Engineer: The target is a G domain-containing protein from Halobacteroidaceae: MTSAILIGQPNVGKTSFLINFAQYLGVGELKLLVKRPAGFTATETYKLDTASQYLTSFNSHTTKELQSIKLKLPVGKQDKVMHLVDTCGLVSGIHSKQETRQAMSQTLQQIFNSQIVLHMIDLSKLDLEEGLEKIDQELYNFLNLKTGYSILANKVDLDTQGQSLKLLHDLVDENIVFPISALYQQGFVEVKSFLLKNI

The starting nanobody is: QVQLVESGGGLVQAGGSLRLSCAASGYTDSISVMGWFRQAPGKEREGVAAMLPSLGITLYADSVKGRFTISRDKGKNTVYLQMDSLKPEDTATYYCAAVSSGGNWKTSGQWGQGTQVTVSS

Predicted complex (target, then binder):
């Protein structure tokens, strides 16, 4: 494993997953790549509890711009690093302006070059009539060809009758779907197994 | 259902060029993504290039960017991979793949049979 990326629409639970998954793995610290207002980039290392508090109030405490979060995997005798990137919503950047399309293309290029792609979908927001949002459908169409791609179907704890998960299984390849609850740490063993198989 | 047929592989010296073709037939109006993947012996399959026509975007693996070009002939439903400045590490079986936007996604991914590219040093 040289790289992995966590993608999804805003507010699907990416940050909550990253923190709680790090806790599940027994990882005690996160490395945050931040860009300061002066334009230089720095790596800041935080203990997991501090990182959780810091990320919760990030915008209210700093003018720094969070670029990525690195998670150190406890795999084998040597530490391996998995780089989880919280991408901003790709749909919000789709405009006629050249600069915006270039930014979207750069994000898609990063995703394409990642060995592992974790695509988070919020099950509680899955439209029972419309199905997947267009951008999630396009990403799935593109990414399901990769061996290191999976869908994290988050908030399974809110899908009490299984209707949303059943719908999702009709829309995508069910074999790459991991039902999870980032909040209650459900389904994390399957995600860990997926990461280990693709490192 | 879409059927994919690759052609254009072969043996070439380092620094040389090859052009791979992938002809799609059947129900091609619903193809939403086409791409090229490769697998070297003992290695996992990796993405080489992809085309997302609805977004007007082409994507490349970092290892081939600037050397390989993916393109499409809409009239023939054919996707090409122009491979220039070939290196021995490009030696692999190359696969064309396509995903349809219509119908049941559980069976919509289609792969070609593969074509061998061998780059001698």
């Amino acid at each position: 494993m040289t790289s992995a990326i966590l993608i999804g629409q805003p507010n699907v639970g990416k940050t909550s997953f990253l923190i709680n998954f790090a806790q599940y793995l027994g990882v005690g610290e996160l490395k945050l790549l931040v860009k300061r207002p002066a334009g230089f980039t720095a790596t800041e290392t935080y203990k997991l509890d501090t990182a959780s508090q810091y990320l919760t109030s990030f915008n209210s405490h700093t003018t720094k711009e969070l670029q990525s979060i690195k998670l150190k995997l406890p795999v084998g005798k040597q530490d391996k690093v998995m780089h989880l990137v919280d991408t901003c919503g790709l749909v919000s950047g789709i405009h006629s302006k050249q600069e915006t399309r270039q930014a979207m293309s750069q994000t898609l290029q990063q995703i394409f070059n990642s060995q592992i792609v974790l695509h988070m979908i919020d099950l509680s927001k899955l439209d029972l009539e419309e199905g997947l949002e267009k951008i999630d459908q396009e990403l799935y169409n593109f990414l399901n060809l990769k061996t290191g791609y999976s869908i994290l179907a988050n908030k399974v704890d809110l899908d009490t009758q299984g209707q949303s998960l059943k719908l999702l299984h009709d829309l995508v390849d069910e074999n790459i779907v991991f039902p999870i609850s980032a909040l209650y740490q459900q389904g994390f063993v399957e995600v860990k197994s997926f990461l280990l198989k693709n490192i | 259902q879409v059927q994919l047929v690759e052609s254009g592989g072969g043996l070439v010296q380092a620094g040389g060029s090859l052009r791979l073709s992938c002809a799609a037939s059947g129900y091609t109006d619903s193809i939403s993504v086409m791409g090229w993947f490769r697998q070297a012996p003992g290695k996992e399959r990796e993405g080489v290039a992809a085309m997302l026509p609805s977004l007007g975007i082409t994507l490349y693996a970092d290892s081939v960017k600037g050397r390989f070009t993916i393109s499409r002939d809409k009239g023939k439903n054919t996707v090409y991979l122009q491979m220039d400045s070939l290196k021995p590490e490009d030696t692999a079986t190359y696969y064309c793949a396509a995903v349809s936007s219509g119908g049941n996604w559980k069976t919509s991914g289609q792969w070609g049979q593969g074509t061998q590219v061998t780059v001698s040093s």

Where do they meet?

Analyst: On a mostly helical surface. Binder CDR2 covers target Leu108, Phe112 and Phe142, while CDR3 lies around target Asn141 and Leu145. Numbering is sequential along each chain, not by antibody convention. All structures and binding outcomes here are computed, not measured.

Engineer: In what direction, if any, do serine 54 to glutamate and leucine 59 to isoleucine move binding?

Analyst: Upward, by prediction, so this variant becomes the reference for further edits. In CDR2, Ile59 keeps leucine's contacts with target Leu108, Gln109, Phe112 and Phe142, while position 54 loses a faint touch on target Glu138. Binder Gly103 gains a backbone hydrogen bond to target Asn141. Neither edit can be credited alone.

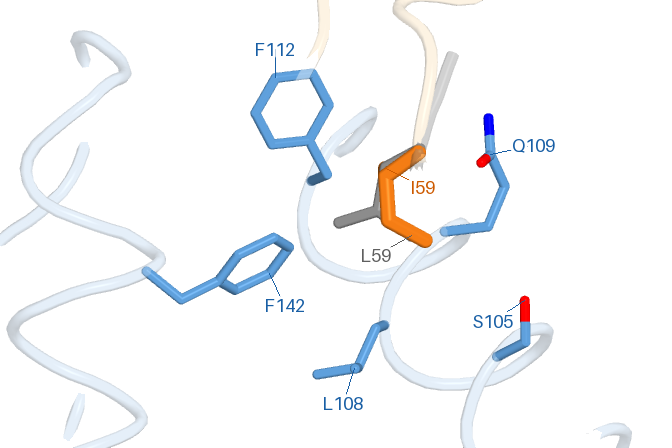
Leucine 59 (gray) to isoleucine (orange), with target Leu108, Gln109, Phe112 and Phe142 in blue. The close-ups each come from a single predicted structure, whose polar contacts are dashed; only those that persist from model to model count as bonds in the text.

Engineer: What's the verdict on leucine 52 to phenylalanine, leucine 55 to tyrosine and tryptophan 105 to arginine?

Analyst: Indifferent: no real predicted change, so the reference stays. In CDR2, Phe52 adds target Leu108, and Tyr55 trades target Ile94 for Met104 and a hydrogen bond to Glu138. In CDR3, Arg105 meets target Leu171 but abandons tryptophan's partners, Tyr140, Asn141, Asn144 and Leu145. Gains and losses may cancel.

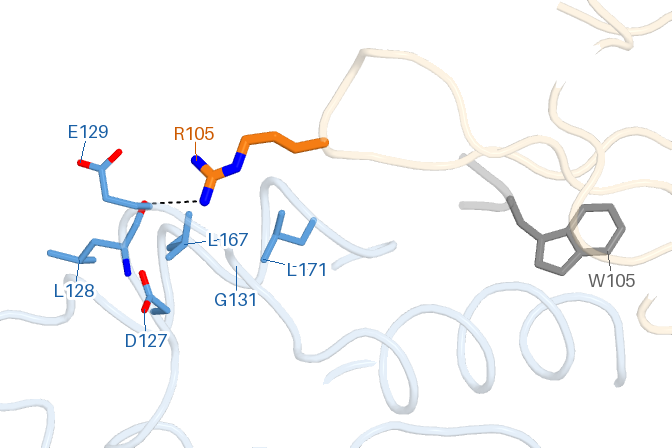
Tryptophan 105 to arginine near target Leu167 and Leu171, with the old binder overlaid on the new pose.

Engineer: Does valine 99 to isoleucine damage binding?

Analyst: It does; predicted binding suffers. This CDR3 residue still meets target Asn141, but binder Gly103 loses its bond there, and binder Trp105 leaves target Asn144 and Leu145. The extra bulk may displace the loop.

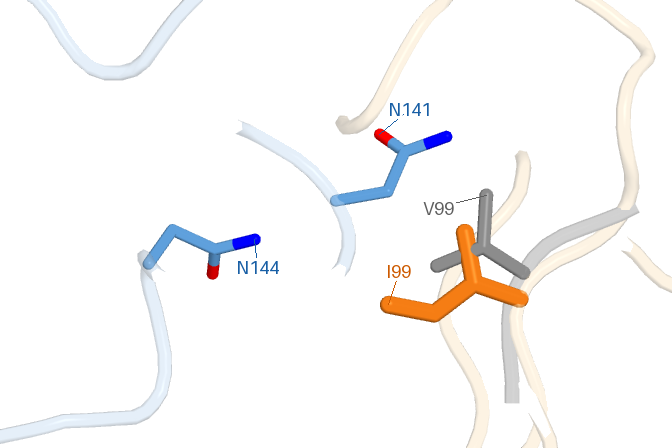
Valine 99 to isoleucine, beside target Asn141 and Asn144.

Engineer: Are valine 33 to threonine, isoleucine 59 to leucine and asparagine 104 to serine harmful or helpful together?

Analyst: Very harmful, in the model. In CDR1, Val33 rests against target Asn141 and Phe142, whereas polar threonine only grazes Phe142. In CDR3, Ser104 makes just faint contacts, losing asparagine's hold on target Gln137 and Tyr140 and its hydrogen bond to the Leu171 backbone. Binder Leu59 keeps the same partners, so the other edits are likelier causes.

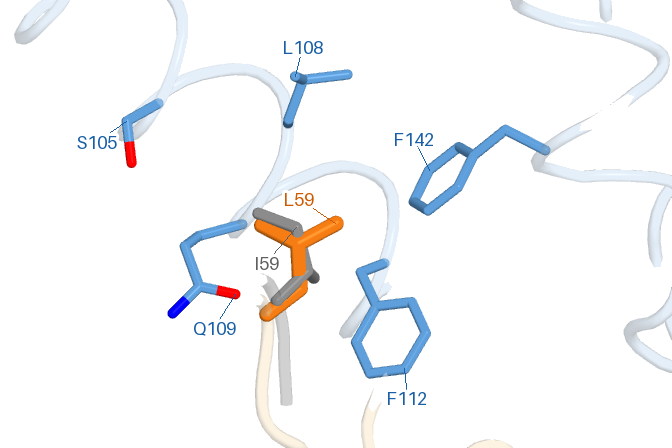
Isoleucine 59 to leucine, among target Leu108, Gln109, Phe112 and Phe142.

Engineer: Does isoleucine 59 to histidine do anything at all?

Analyst: Yes, it greatly weakens predicted binding. Histidine retains only target Phe112, the pose shifts, and binder Tyr60 loses its backbone hydrogen bonds to target Gln109 and Asn113. A polar ring probably suits this greasy patch poorly.

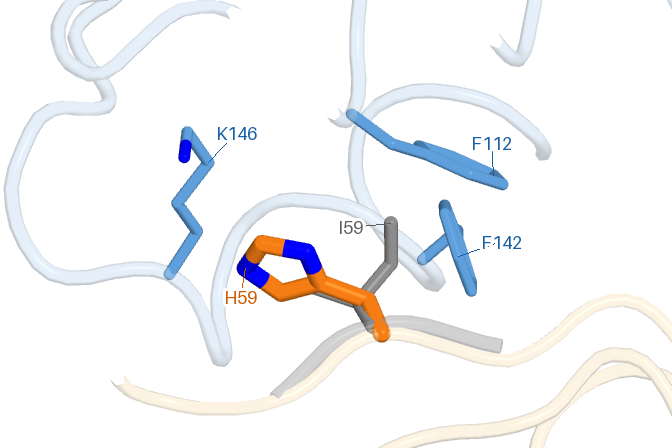
Isoleucine 59 to histidine near target Phe112, Phe142 and Lys146, with the old binder overlaid on the new pose.

Engineer: Which way does binding move with leucine 52 to asparagine, isoleucine 59 to leucine and asparagine 104 to serine?

Analyst: Sharply downward, by prediction. No reliable pose emerges, so the new contacts are unknown. Replacing the hydrophobic Leu52 beside target Phe142 with an amide may contribute, as may shortening binder Asn104.

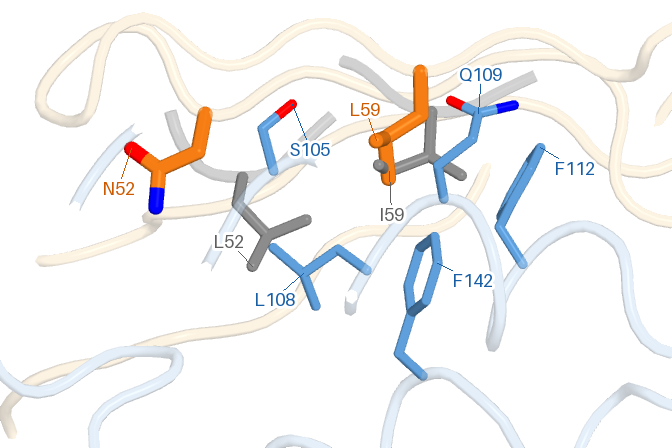
Isoleucine 59 to leucine and leucine 52 to asparagine, with target Leu108, Phe112 and Phe142.

Engineer: What's the verdict on tryptophan 105 to valine with lysine 106 to leucine?

Analyst: Indifferent: predicted binding holds, and neither edit is kept. Val105 retains only target Leu145. Leu106 gives up lysine's contacts with target His169, Leu171 and Val172, while binder Ser32 gains a hydrogen bond to target Asn141. These large CDR3 side chains seem less important than their contacts suggest.

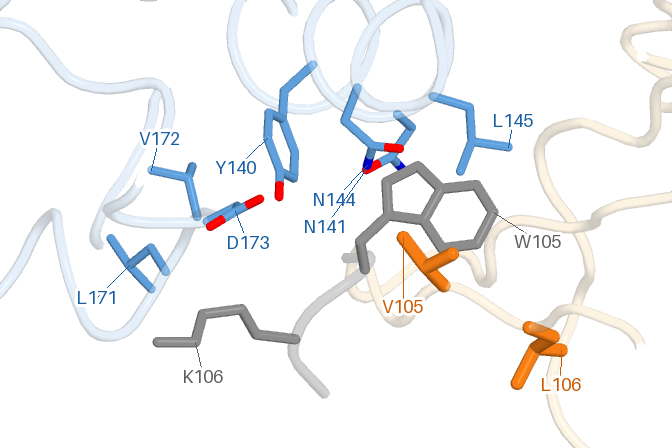
Tryptophan 105 to valine and lysine 106 to leucine, with target Tyr140, Asn141, Leu145 and Leu171.

Engineer: Assess whether valine 33 to glycine damages binding.

Analyst: It does; modelled binding suffers severely, and the binder cannot be placed with confidence. Glycine removes the side chain that meets target Asn141 and Phe142, which may leave a gap or loosen CDR1.

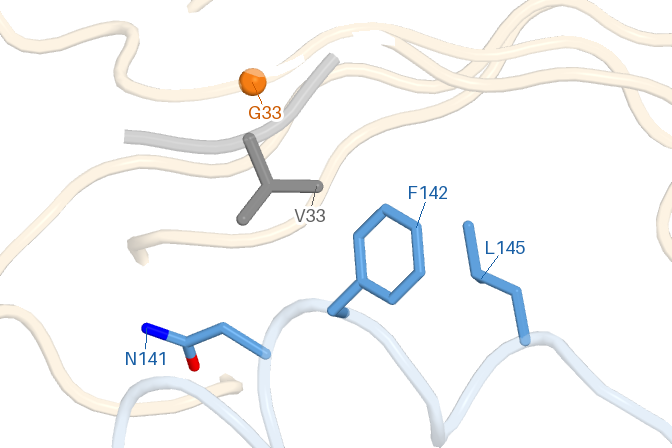
Valine 33 to glycine, with target Asn141, Phe142 and Leu145.

Engineer: Is glycine 103 to serine with asparagine 104 to serine harmful or helpful?

Analyst: Harmful, the prediction says. Neither serine holds a stable contact, so CDR3 loses hydrogen bonds to target Asn141 and Leu171. The loop may need glycine's flexibility, asparagine's reach, or both.

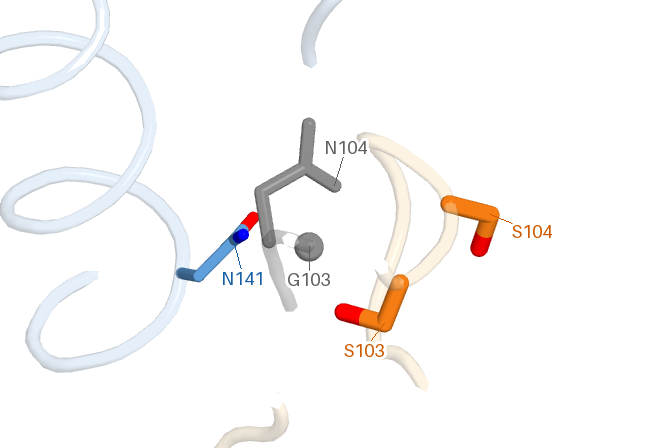
Glycine 103 and asparagine 104 to serine near target Asn141, with the old binder overlaid on the new pose.

Engineer: Does valine 33 to isoleucine do anything to binding?

Analyst: Yes, it strengthens predicted binding and joins the reference. Ile33 keeps target Phe142 but leaves Asn141. The pose shifts, bringing binder framework Phe37 against target Phe112, Phe142 and Lys146, while binder Leu52 and Ile59 leave that Phe142. The larger hydrophobic side chain may help by reseating the binder on the aromatic patch.

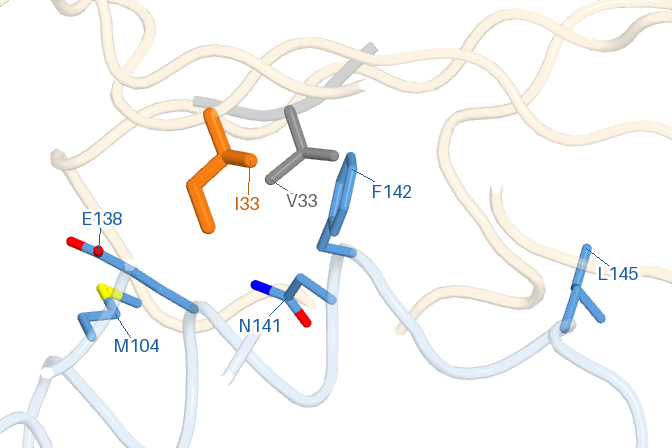
Valine 33 to isoleucine, with target Met104, Glu138, Asn141 and Phe142.

Engineer: In what direction do serine 32 to isoleucine, alanine 50 to methionine and valine 99 to phenylalanine move binding?

Analyst: Downward, as modelled. Phe99 reaches target Leu145 but loses valine's contacts with Glu138, Asn141 and Phe142. In CDR2, Met50 keeps alanine's partners, and in CDR1, Ile32 loses a light touch on target Glu138. Bulk at binder position 99 is again a suspect, though not isolated here.

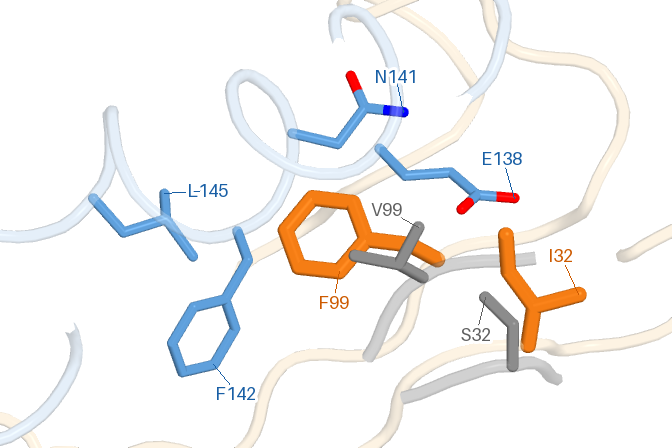
Valine 99 to phenylalanine and serine 32 to isoleucine, with target Glu138, Asn141, Phe142 and Leu145.

Engineer: What's the verdict on valine 99 to glycine, glycine 102 to lysine and tryptophan 105 to glutamine?

Analyst: Favorable: stronger predicted binding, and all three enter the reference. Their own contacts don't explain it. Gly99 only brushes valine's partners, Lys102 newly grazes target Gln137 and Asn141, and Gln105 loses tryptophan's already faint contacts. However, binder Ser100 gains a backbone hydrogen bond to target Asn141, and binder Ser101 meets target Glu138, so CDR3 may settle closer.

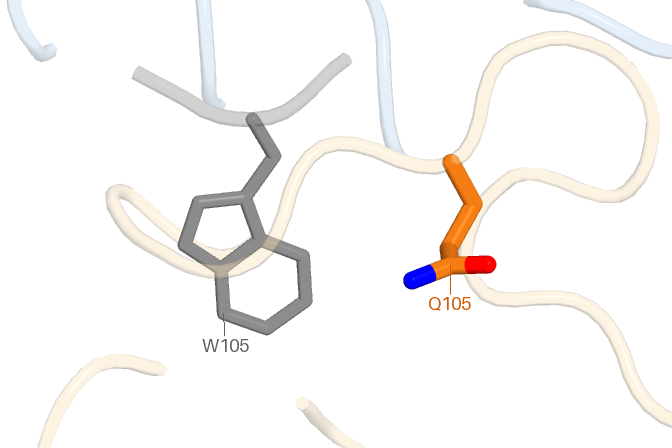
Tryptophan 105 to glutamine, with the old binder overlaid on the new pose and no target residue close enough to draw.

Engineer: Do alanine 50 to glutamate, isoleucine 57 to serine and serine 101 to threonine damage binding?

Analyst: They do; predicted binding suffers badly. Glu50 puts a charge against target Leu108, Phe112 and Phe142, which is probably costly. In CDR2, Ser57 loses isoleucine's contacts with target Arg101, Met104 and Ser105. Thr101 keeps target Lys134 and Glu138, making it the least likely cause.

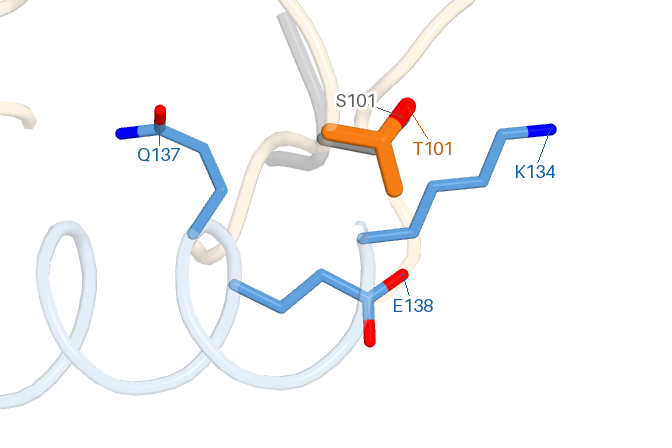
Serine 101 to threonine, beside target Lys134, Gln137 and Glu138.

Engineer: Is isoleucine 59 to leucine, by itself, harmful or helpful?

Analyst: Neither; it is predicted to be roughly neutral, and the reference keeps isoleucine. Both side chains lie against target Ser105, Leu108, Gln109 and Phe112, suggesting that aliphatic character matters more here than branching.

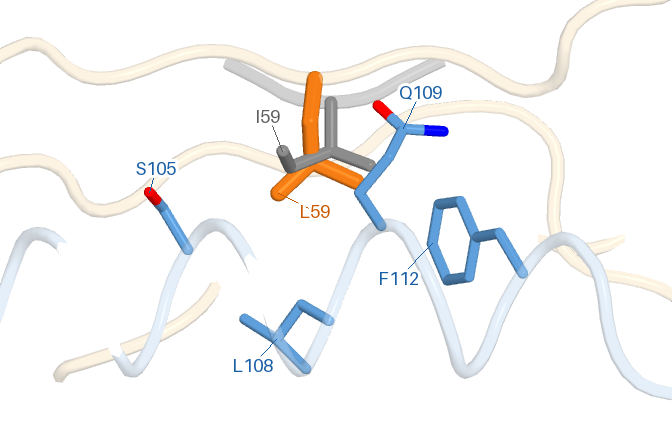
Isoleucine 59 to leucine, with target Ser105, Leu108, Gln109 and Phe112.

Engineer: Do serine 32 to valine, glycine 35 to asparagine and serine 108 to arginine do anything?

Analyst: Yes, they greatly weaken computed binding. Val32 cannot keep serine's hydrogen bond to target Glu138. Asn35, in CDR1, bonds to the backbone of target Asn141, but binder Phe37 loses target Phe142 and binder Arg45 loses its backbone pairing with target Thr147. Asparagine may crowd a spot where glycine just skims the target. Binder position 108, in CDR3, has no lasting contact either way.

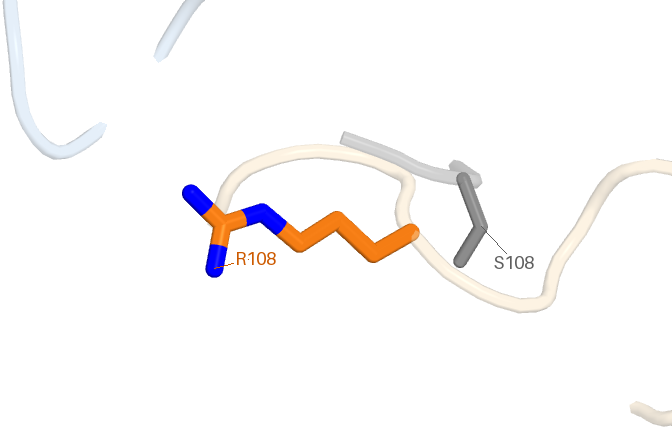
Serine 108 to arginine, with the old binder overlaid on the new pose and no target residue close enough to draw.

Engineer: Which design is best overall?

Analyst: The one carrying Ile33, Glu54, Ile59, Gly99, Lys102 and Gln105. It is predicted to bind far better than the start, with a confidently modelled interface: QVQLVESGGGLVQAGGSLRLSCAASGYTDSISIMGWFRQAPGKEREGVAAMLPELGITIYADSVKGRFTISRDKGKNTVYLQMDSLKPEDTATYYCAAGSSKGNQKTSGQWGQGTQVTVSS

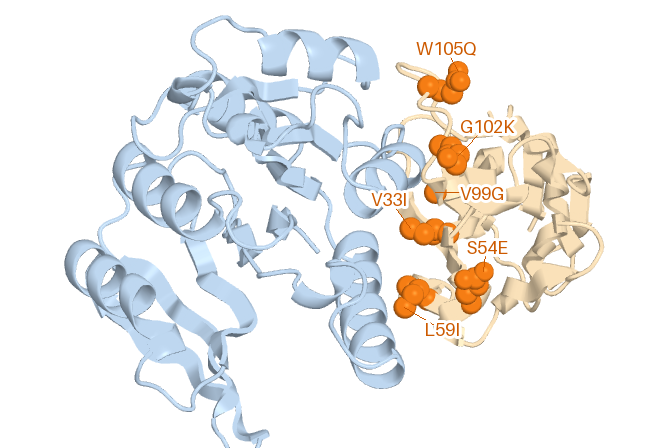
The whole final complex, with the target pale blue, the binder pale orange and side chains that differ from the start as orange spheres.

Engineer: What does this target want from a binder?

Analyst: The predictions favor nonpolar cover for target Leu108, Phe112 and Phe142, supplied by binder Ile33, Phe37, Ala50, Leu52 and isoleucine or leucine at 59. Binder Ile57 extends that cover toward target Met104. Only Ile33 is shown to be a gain by itself.

Around that core, they favor hydrogen bonds from binder Ser32 to target Glu138, and from the backbones of binder Arg45, Tyr60 and Ser100 to target Thr147, Gln109 and Asn141, respectively. A small residue seems to suit binder position 99, and tryptophan at 105 appears dispensable.

They disfavor glycine at binder position 33, histidine at 59 and added bulk at 99. Less certainly, since those edits come in groups, they disfavor a charge at 50, polar residues at 33, 52 or 57, and replacing Gly35, Gly103 or Asn104.